User: What is the target, and where is its binding site?

Advisor: It is a DUF1850 domain-containing protein from the Terrabacteria group, possibly just one domain of it. The site combines strands, neighbouring loops and a short stretch of helix.

User: Here is the target sequence: MRLPLLVAAVMLTAGLVGPSDALTVSDEQGRVRWQVPVAEGTSVVLQYTNSIYLAPTWERFVVRAGRLHLVDVNSTREAVLEYHRLAPPYRVEEGRLVAPVSGVVLDGYVLRIGPLGSPTLQVGSRTLPLYTAGVGAALRIAIRRAPRLAAWLHR

The starting minibinder, 94 residues long, is: MEEDEEVEIATWQIDNEGHIFIRVEKFANGNYLLLVLLDGEEKELEIEKDDLDKEYEIEIEDKKFSAKVSNFEDVEKLADEIYNSIFEEEEEEE

Folding the sequences together gives this model.
């Protein structure tokens, strides 16, 4: 195996195939537990059971400019939305009350895994079973931005 | 008040398992908010941009938490301290 040729091929491939932005889920030690490629407009949905009201809750985000933008929170019970300090009017969609949100942009989201919530994270078509990290685990959800390869090619 | 309703950055919800819900927000006018919802009771700490570099205190379930707040990261750390304190007690009360 010719190491210089392999290194050159890898560097050329990395330079031509720029990485996409990715949603990462990492533990308290900073180790990445899940990583999913994302793009502008990718849907991200955190689903869990609110343990006070025992009702399913969805927090829906969209990826915009490399960040998570909260679009709405929905639940089957109004009390959950009030717990999130989201005032009416609510929309009704398929049996859920939907509270739209604007102007909430997250650089990171820390979620601790409890015994009742059973949280999952849907990233595009992928579903991440966050609850498998174990009760008591803290997970940080964030977007890692990729370098913009196209900007280099147009210099 | 007129523009503190527009959130510029909300860096996280720390926990929404139904026992504790903590939100930290930075508004476009430079003010910060720490909101703690615990078992249906809410406590909040509003920090105006003109009152930075001061000691702030909040009491949650008869525990006092305090921090000198100079920037948004200080509010985030205070929120984490509150969550960790409450979460540790819940683990002990099985």
């Amino acid at each position: 195996m010719r190491l210089p040729l392999l290194v050159a091929a890898v560097m050329l491939t990395a330079g031509l195939v720029g990485p996409s932005d990715a949603l990462t889920v990492s533990d308290e030690q900073g180790r990445v537990r899940w990583q999913v490629p994302v793009a502008e407009g990718t849907s991200v949905v955190l689903q869990y059971t609110n343990s006070i009201y025992l009702a399913p809750t969805w927090e829906r985000f969209v990826v915009r400019a490399g960040r998570l933008h909260l679009v709405d929170v929905n639940s089957t019970r109004e009390a959950v939305l009030e717990y999130h300090r989201l005032a009416p009017p609510y929309r009704v969609e398929e049996g859920r009350l939907v509270a739209p949100v604007s102007g909430v942009v997250l650089d990171g989201y820390v979620l601790r895994i409890g015994p009742l919530g059973s949280p999952t994270l849907q990233v595009g078509s992928r579903t991440l079973p966050l609850y498998t990290a174990g009760v008591g685990a803290a997970l940080r959800i964030a977007i890692r931005r990729a370098p913009r390869l196209a900007a280099w090619l147009h210099r | 008040m007129e523009e503190d309703e527009e959130v510029e950055i909300a860096t996280w919800q720390i926990d929404n398992e139904g026992h504790i819900f903590i939100r930290v927000e930075k508004f476009a006018n430079g003010n910060y908010l720490l909101l703690v919802l615990l078992d249906g009771e809410e406590k909040e700490l509003e920090i105006e941009k003109d009152d930075l570099d001061k000691e702030y205190e909040i009491e949650i379930e008869d525990k006092k938490f305090s921090a000198k707040v100079s920037n948004f990261e200080d509010v985030e750390k205070l929120a984490d301290e509150i969550y960790n304190s409450i979460f540790e007690e819940e683990e002990e009360e099985e």

How is each design judged?

Advisor: Each is compared with the parent sequence, the best design up to that point. All structures and outcomes here are computed predictions, with no experiment behind them.

User: What do A10F, T11L, Q13R and R23S do to the binder?

Advisor: Together they are expected to hurt, so they are dropped. They alter the first two strands, but neither this design nor the starting one docks reliably, so contacts cannot explain the result.

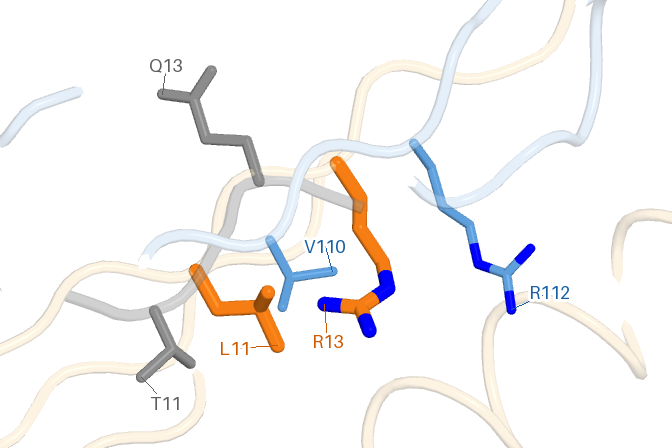
Q13R and T11L near target Val110 and Arg112, with the old binder overlaid on the new pose, old side chains gray, new ones orange and target residues blue. Only one of the repeated predictions is pictured each time, with dashes for its possible hydrogen bonds; a bond that most other predictions lack is treated as absent in the text.

User: What about F21Q?

Advisor: Predicted binding is about the same, and the parent sequence stays. A polar amide replaces an aromatic ring on the second strand, with the binder's placement still uncertain.

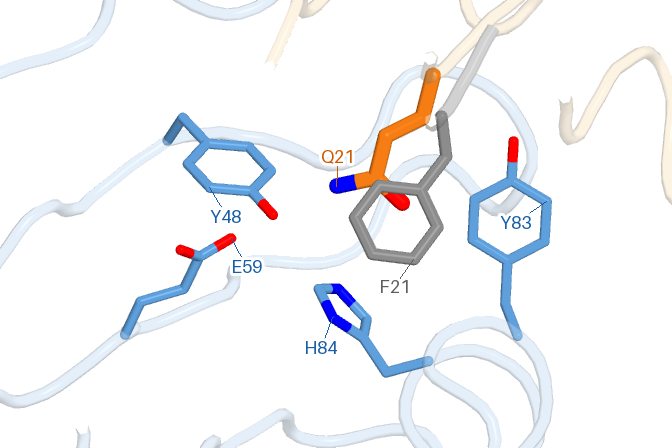
F21Q with target Tyr48, Glu59, Tyr83 and His84.

User: And A10S, Q13F, E17D and L37N?

Advisor: This design performs much like the parent sequence in silico and is set aside. Its changes span the first strand, the following loop and the third strand without settling a binding mode.

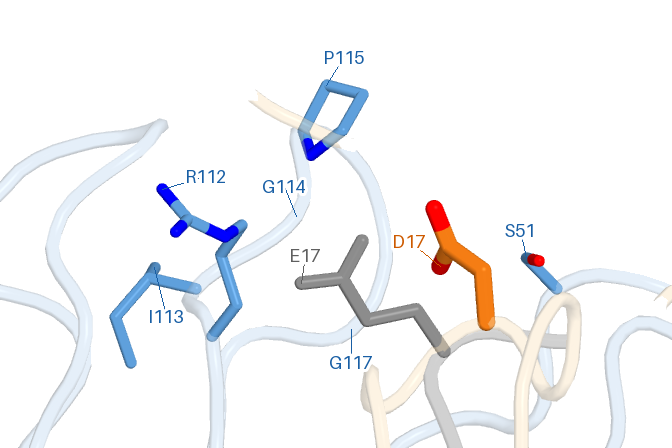
E17D with target Ser51, Arg112, Gly114 and Gly117.

User: What does E17G do?

Advisor: It is expected neither to help nor to hurt. Removing this loop's acidic side chain leaves the docking unresolved, and glutamate stays.

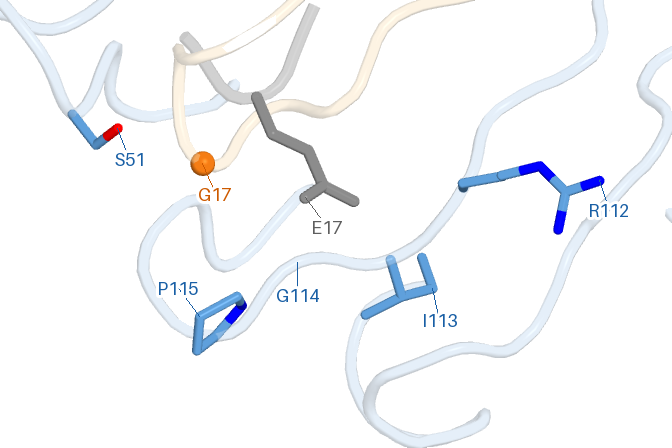
E17G with target Ser51, Gly114 and Pro115.

User: How about T11N?

Advisor: Little difference in binding is predicted, so it is not kept. One small polar residue replaces another on the first strand, and no dependable interface emerges.

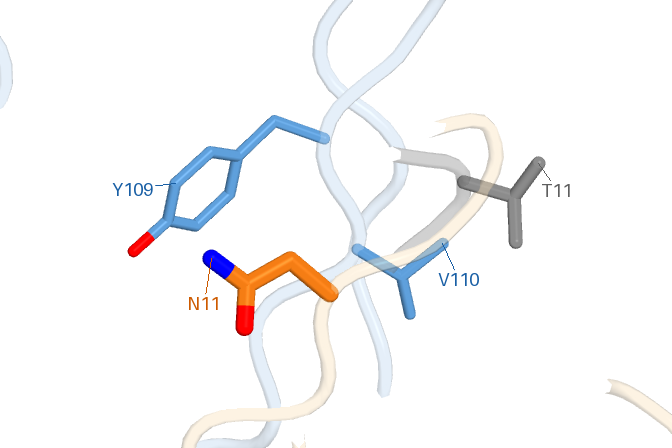
T11N near target Tyr109 and Val110, with the old binder overlaid on the new pose.

User: And I14Y?

Advisor: It roughly ties with the parent sequence in silico and is left behind. The first strand's new tyrosine only grazes target Arg112.

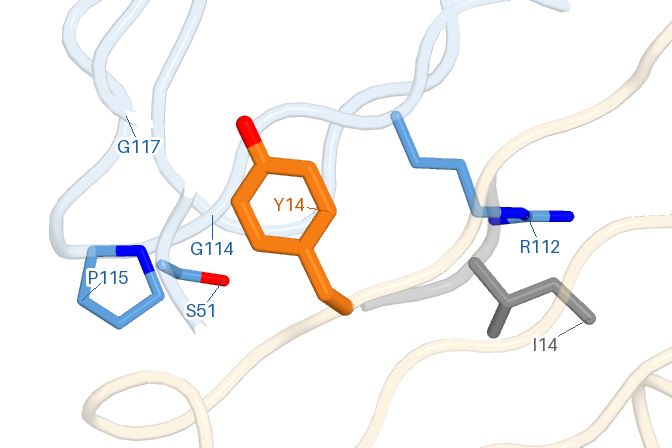
I14Y near target Ser51, Arg112 and Gly114, with the old binder overlaid on the new pose.

User: What happens with N16S, E17D, F21Q and E76K?

Advisor: This design is predicted to bind far better and becomes the parent sequence. The binder now docks in a defined way. In its loop, Ser16 hydrogen-bonds to the backbone of target Arg112 and Gly114, while Asp17 bonds to target Ser51 and the backbone of Leu116 and Gly117. Binder Gln21 hydrogen-bonds to target His84, and the charge reversal on the helix gives Lys76 a salt bridge with target Asp107.

F21Q alone and E17D in another combination make little difference, so the changes may cooperate; none can take sole credit.

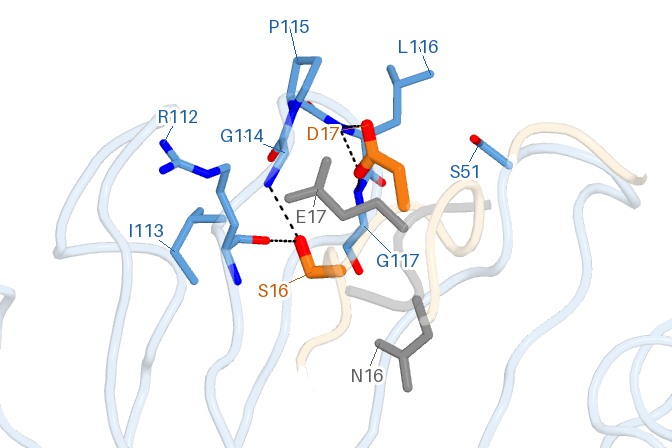
E17D and N16S with target Ser51, Arg112, Gly114, Leu116 and Gly117.

User: What does L37M do?

Advisor: The predicted stability of the complex hardly moves, so leucine stays. On the third strand, methionine rests against target Tyr83 and Arg85, whereas leucine only brushes Tyr83. The binder's own Tyr83 loses a hydrogen bond to target Arg112, perhaps offsetting the added packing.

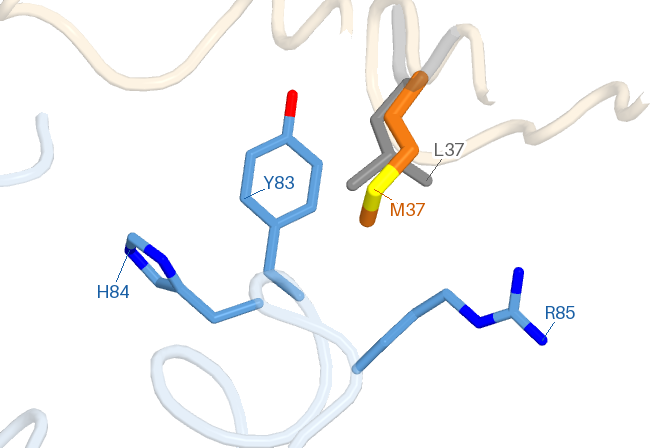
L37M with target Tyr83, His84 and Arg85.

User: How does W12I fare?

Advisor: It outperforms the parent sequence in silico and is carried forward. Isoleucine gives up tryptophan's contact with target Leu70 but keeps the packing against Leu106 and Tyr109 and the backbone pairing with Gly108 and Val110. Binder Ile20 also gains a backbone hydrogen bond to target Tyr83. A compact, beta-branched side chain may suit this paired strand better than a bulky ring system.

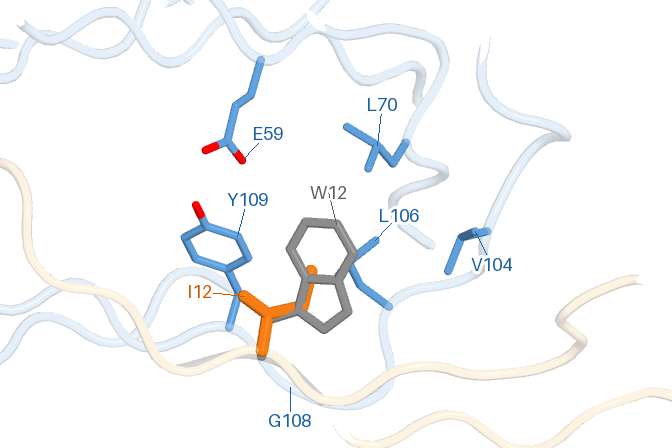
W12I with target Leu70, Leu106, Gly108 and Tyr109.

User: What about D15Y, S16M, Q21T and G40W?

Advisor: They are predicted to destabilize the complex severely and are discarded. Binder Tyr15 packs against target Tyr48 and Leu111 instead of Arg112, and Met16 lacks serine's hydrogen bond to target Gly114. Binder Thr21 only skims target Tyr83, while Trp40 finds no lasting partner. The binder shifts, and its Ala10 and Thr11 lose hydrogen bonds to target Asp107. Disturbed strand pairing is a plausible cause, though no single change is isolated.

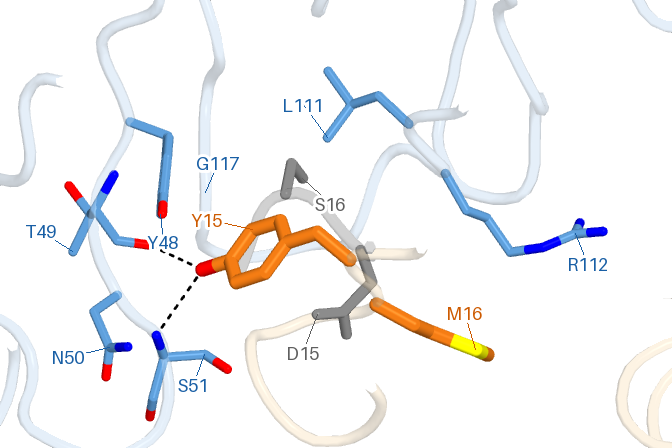
D15Y and S16M with target Tyr48, Leu111 and Arg112.

User: And I14Y, Q21H, L37V and F87L?

Advisor: The design is predicted to bind worse, so the parent sequence stands. Binder Tyr14 keeps its backbone pairing and also reaches target Tyr48. Binder His21 and Val37 lie against target Tyr83, and Leu87 still meets target Arg112. However, binder Asp17 loses its packing with target Leu116 and its hydrogen bond to Gly117, which may outweigh the additions.

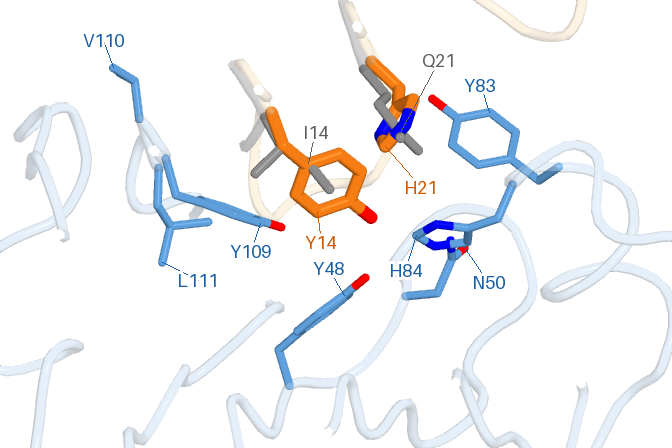
I14Y and Q21H with target Tyr48, Tyr83, Tyr109 and Leu111.

User: What do A10V, T11V, I14P and F87W do?

Advisor: They are expected to hurt badly and are not retained. Binder position 10 loses its backbone bonds to target Val105 and Asp107, and position 14 loses those to Val110 and Arg112. Proline has no amide hydrogen to donate, and valine at 11 lacks the hydroxyl that bonds to target Asp107. Binder Trp87 adds contact with target Gly136, but that probably cannot compensate for the lost strand pairing.

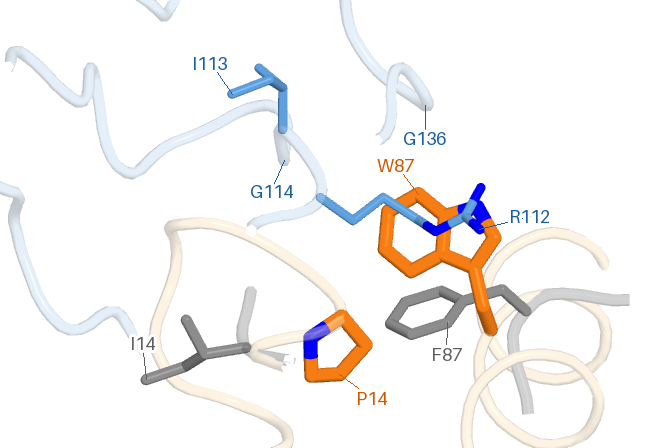
I14P and F87W near target Arg112 and Gly136, with the old binder overlaid on the new pose.

User: How about K76L?

Advisor: It underperforms by a wide margin in silico, so lysine stays. Leucine cannot form the salt bridge to target Asp107 and makes no persistent contact instead. Binder Thr11 also loses its hydrogen bond to that aspartate. This single change suggests that a positive charge here helps anchor the binder.

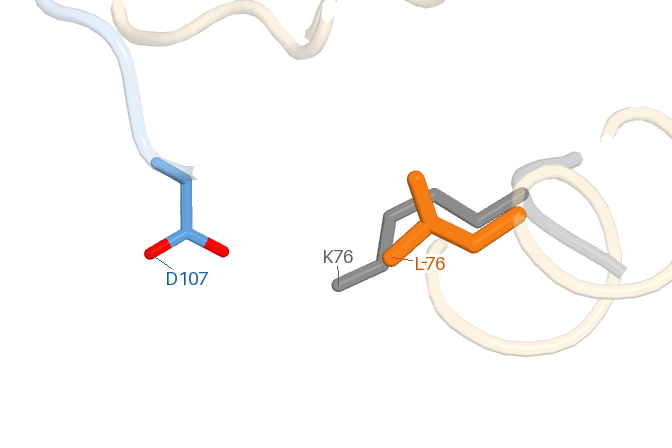
K76L with target Asp107.

User: What does E44R do?

Advisor: Predicted binding is essentially unchanged, and glutamate remains. On the fourth strand, Glu44 has no consistent partner in the parent sequence, while arginine sits near target Arg85. The like charges seem tolerated, possibly because flexible side chains can move apart.

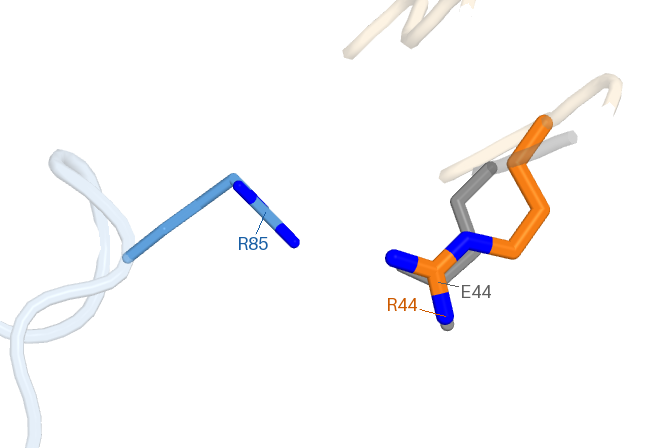
E44R with target Arg85.

User: And Q21Y?

Advisor: Much worse binding is predicted, so it is dropped. Glutamine lightly touches target Tyr83 and His84, whereas tyrosine packs against His84. Hydrogen bonds from binder Ile20 to target Tyr83 and from binder Thr11 to target Asp107 disappear, suggesting that the large ring disturbs how the binder sits.

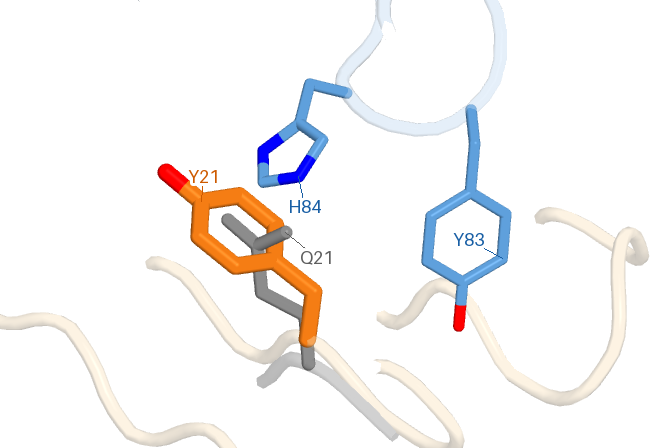
Q21Y with target Tyr83 and His84.

User: What happens with G18D?

Advisor: It is predicted to destabilize the complex, and glycine stays. Aspartate keeps this loop position's backbone bond to target Tyr83, adds packing and hydrogen-bonds to target Asn50 and His84. Yet binder His19 and Ile20 lose their bonds to target Ser51 and Tyr83, respectively. Crowding a charge among aromatic rings may cost more than the new contacts return.

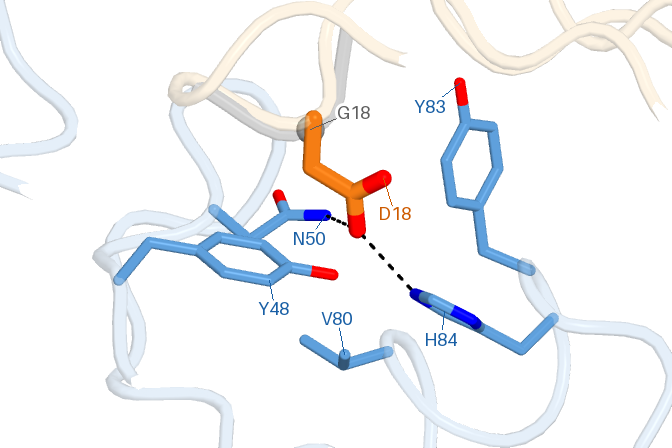
G18D with target Tyr48, Asn50, Tyr83 and His84.

User: How does D17E fare?

Advisor: It is expected to help and joins the parent sequence. Glutamate preserves aspartate's hydrogen bonds to the backbone of target Leu116 and Gly117. It adds a side-chain bond to target Ser51 and packing against Pro115, and its backbone now pairs with Ile52. The extra methylene may let it span the two target loops more comfortably, although binder His19 loses its bond to Ser51.

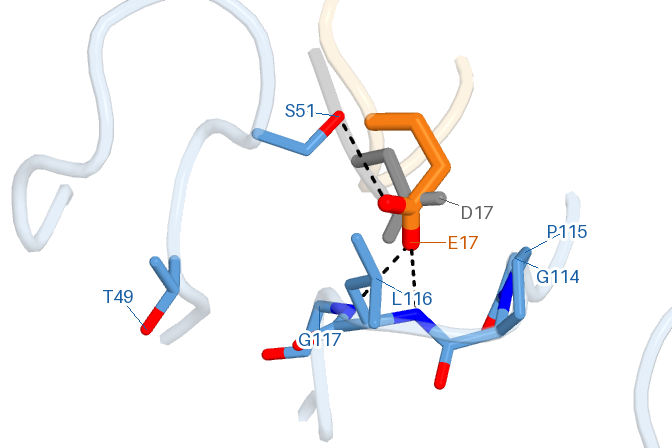
D17E with target Ser51, Pro115, Leu116 and Gly117.

User: What about I14Q?

Advisor: This design underperforms heavily in silico, so isoleucine stays. Glutamine retains the backbone pairing and the packing against target Tyr109, and adds hydrogen bonds to target Glu59 and Tyr109. Nearby, though, binder Asp15, Ser16 and Glu17 lose contacts with target Arg112, Tyr48 and Ile52, respectively. The new bonds may not repay the cost of burying a polar amide and unsettling the loop.

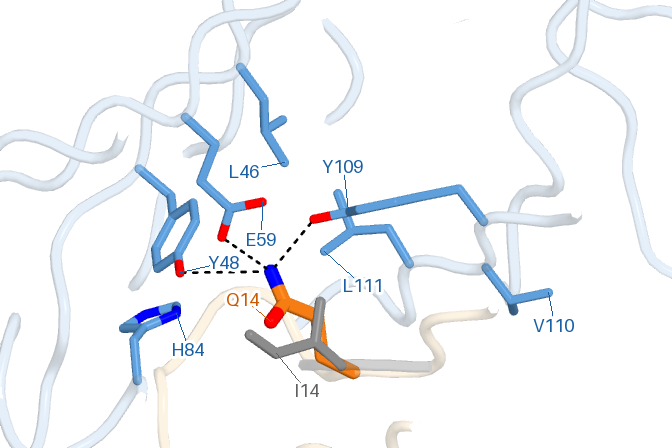
I14Q with target Tyr48, Glu59, Tyr109 and Leu111.

User: Which design is best overall?

Advisor: The one carrying W12I, N16S, F21Q and E76K, with position 17 back at its original glutamate. It is predicted to bind far better than the start, through a confidently modelled interface.

Its sequence is: MEEDEEVEIATIQIDSEGHIQIRVEKFANGNYLLLVLLDGEEKELEIEKDDLDKEYEIEIEDKKFSAKVSNFEDVKKLADEIYNSIFEEEEEEE

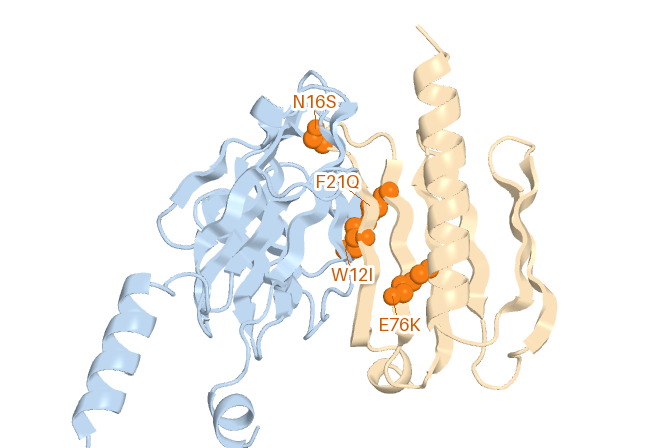
The final complex, with the target pale blue, the binder pale orange and side chains that differ from the start as orange spheres.

User: What does this target want from a binder?

Advisor: The predictions favor a strand whose positions 8, 10, 12 and 14 pair with the target backbone between Val105 and Arg112, with compact, hydrophobic isoleucines at 12 and 14. In the following binder loop, they favor a small hydrogen-bonding Ser16, a Glu17 that reaches target Ser51, Leu116 and Gly117, and glycine at 18.

On the helix, they favor a positive side chain at 76 facing target Asp107. A modest polar residue such as Gln21 suits the spot beside target Tyr83. In the final model, binder Glu42 and Glu44 also form salt bridges with target Arg85, and Glu90 with target Arg112, though position 44 appears tolerant.

The predictions argue against a polar amide at 14, tyrosine at 21, aspartate at 18 and losing the charge at 76. Proline in the pairing strand and bulky residues at 15 and 16 also look risky, though they appear only alongside other changes. Extra local contacts tend not to help when they come at the expense of the strand and loop hydrogen bonds.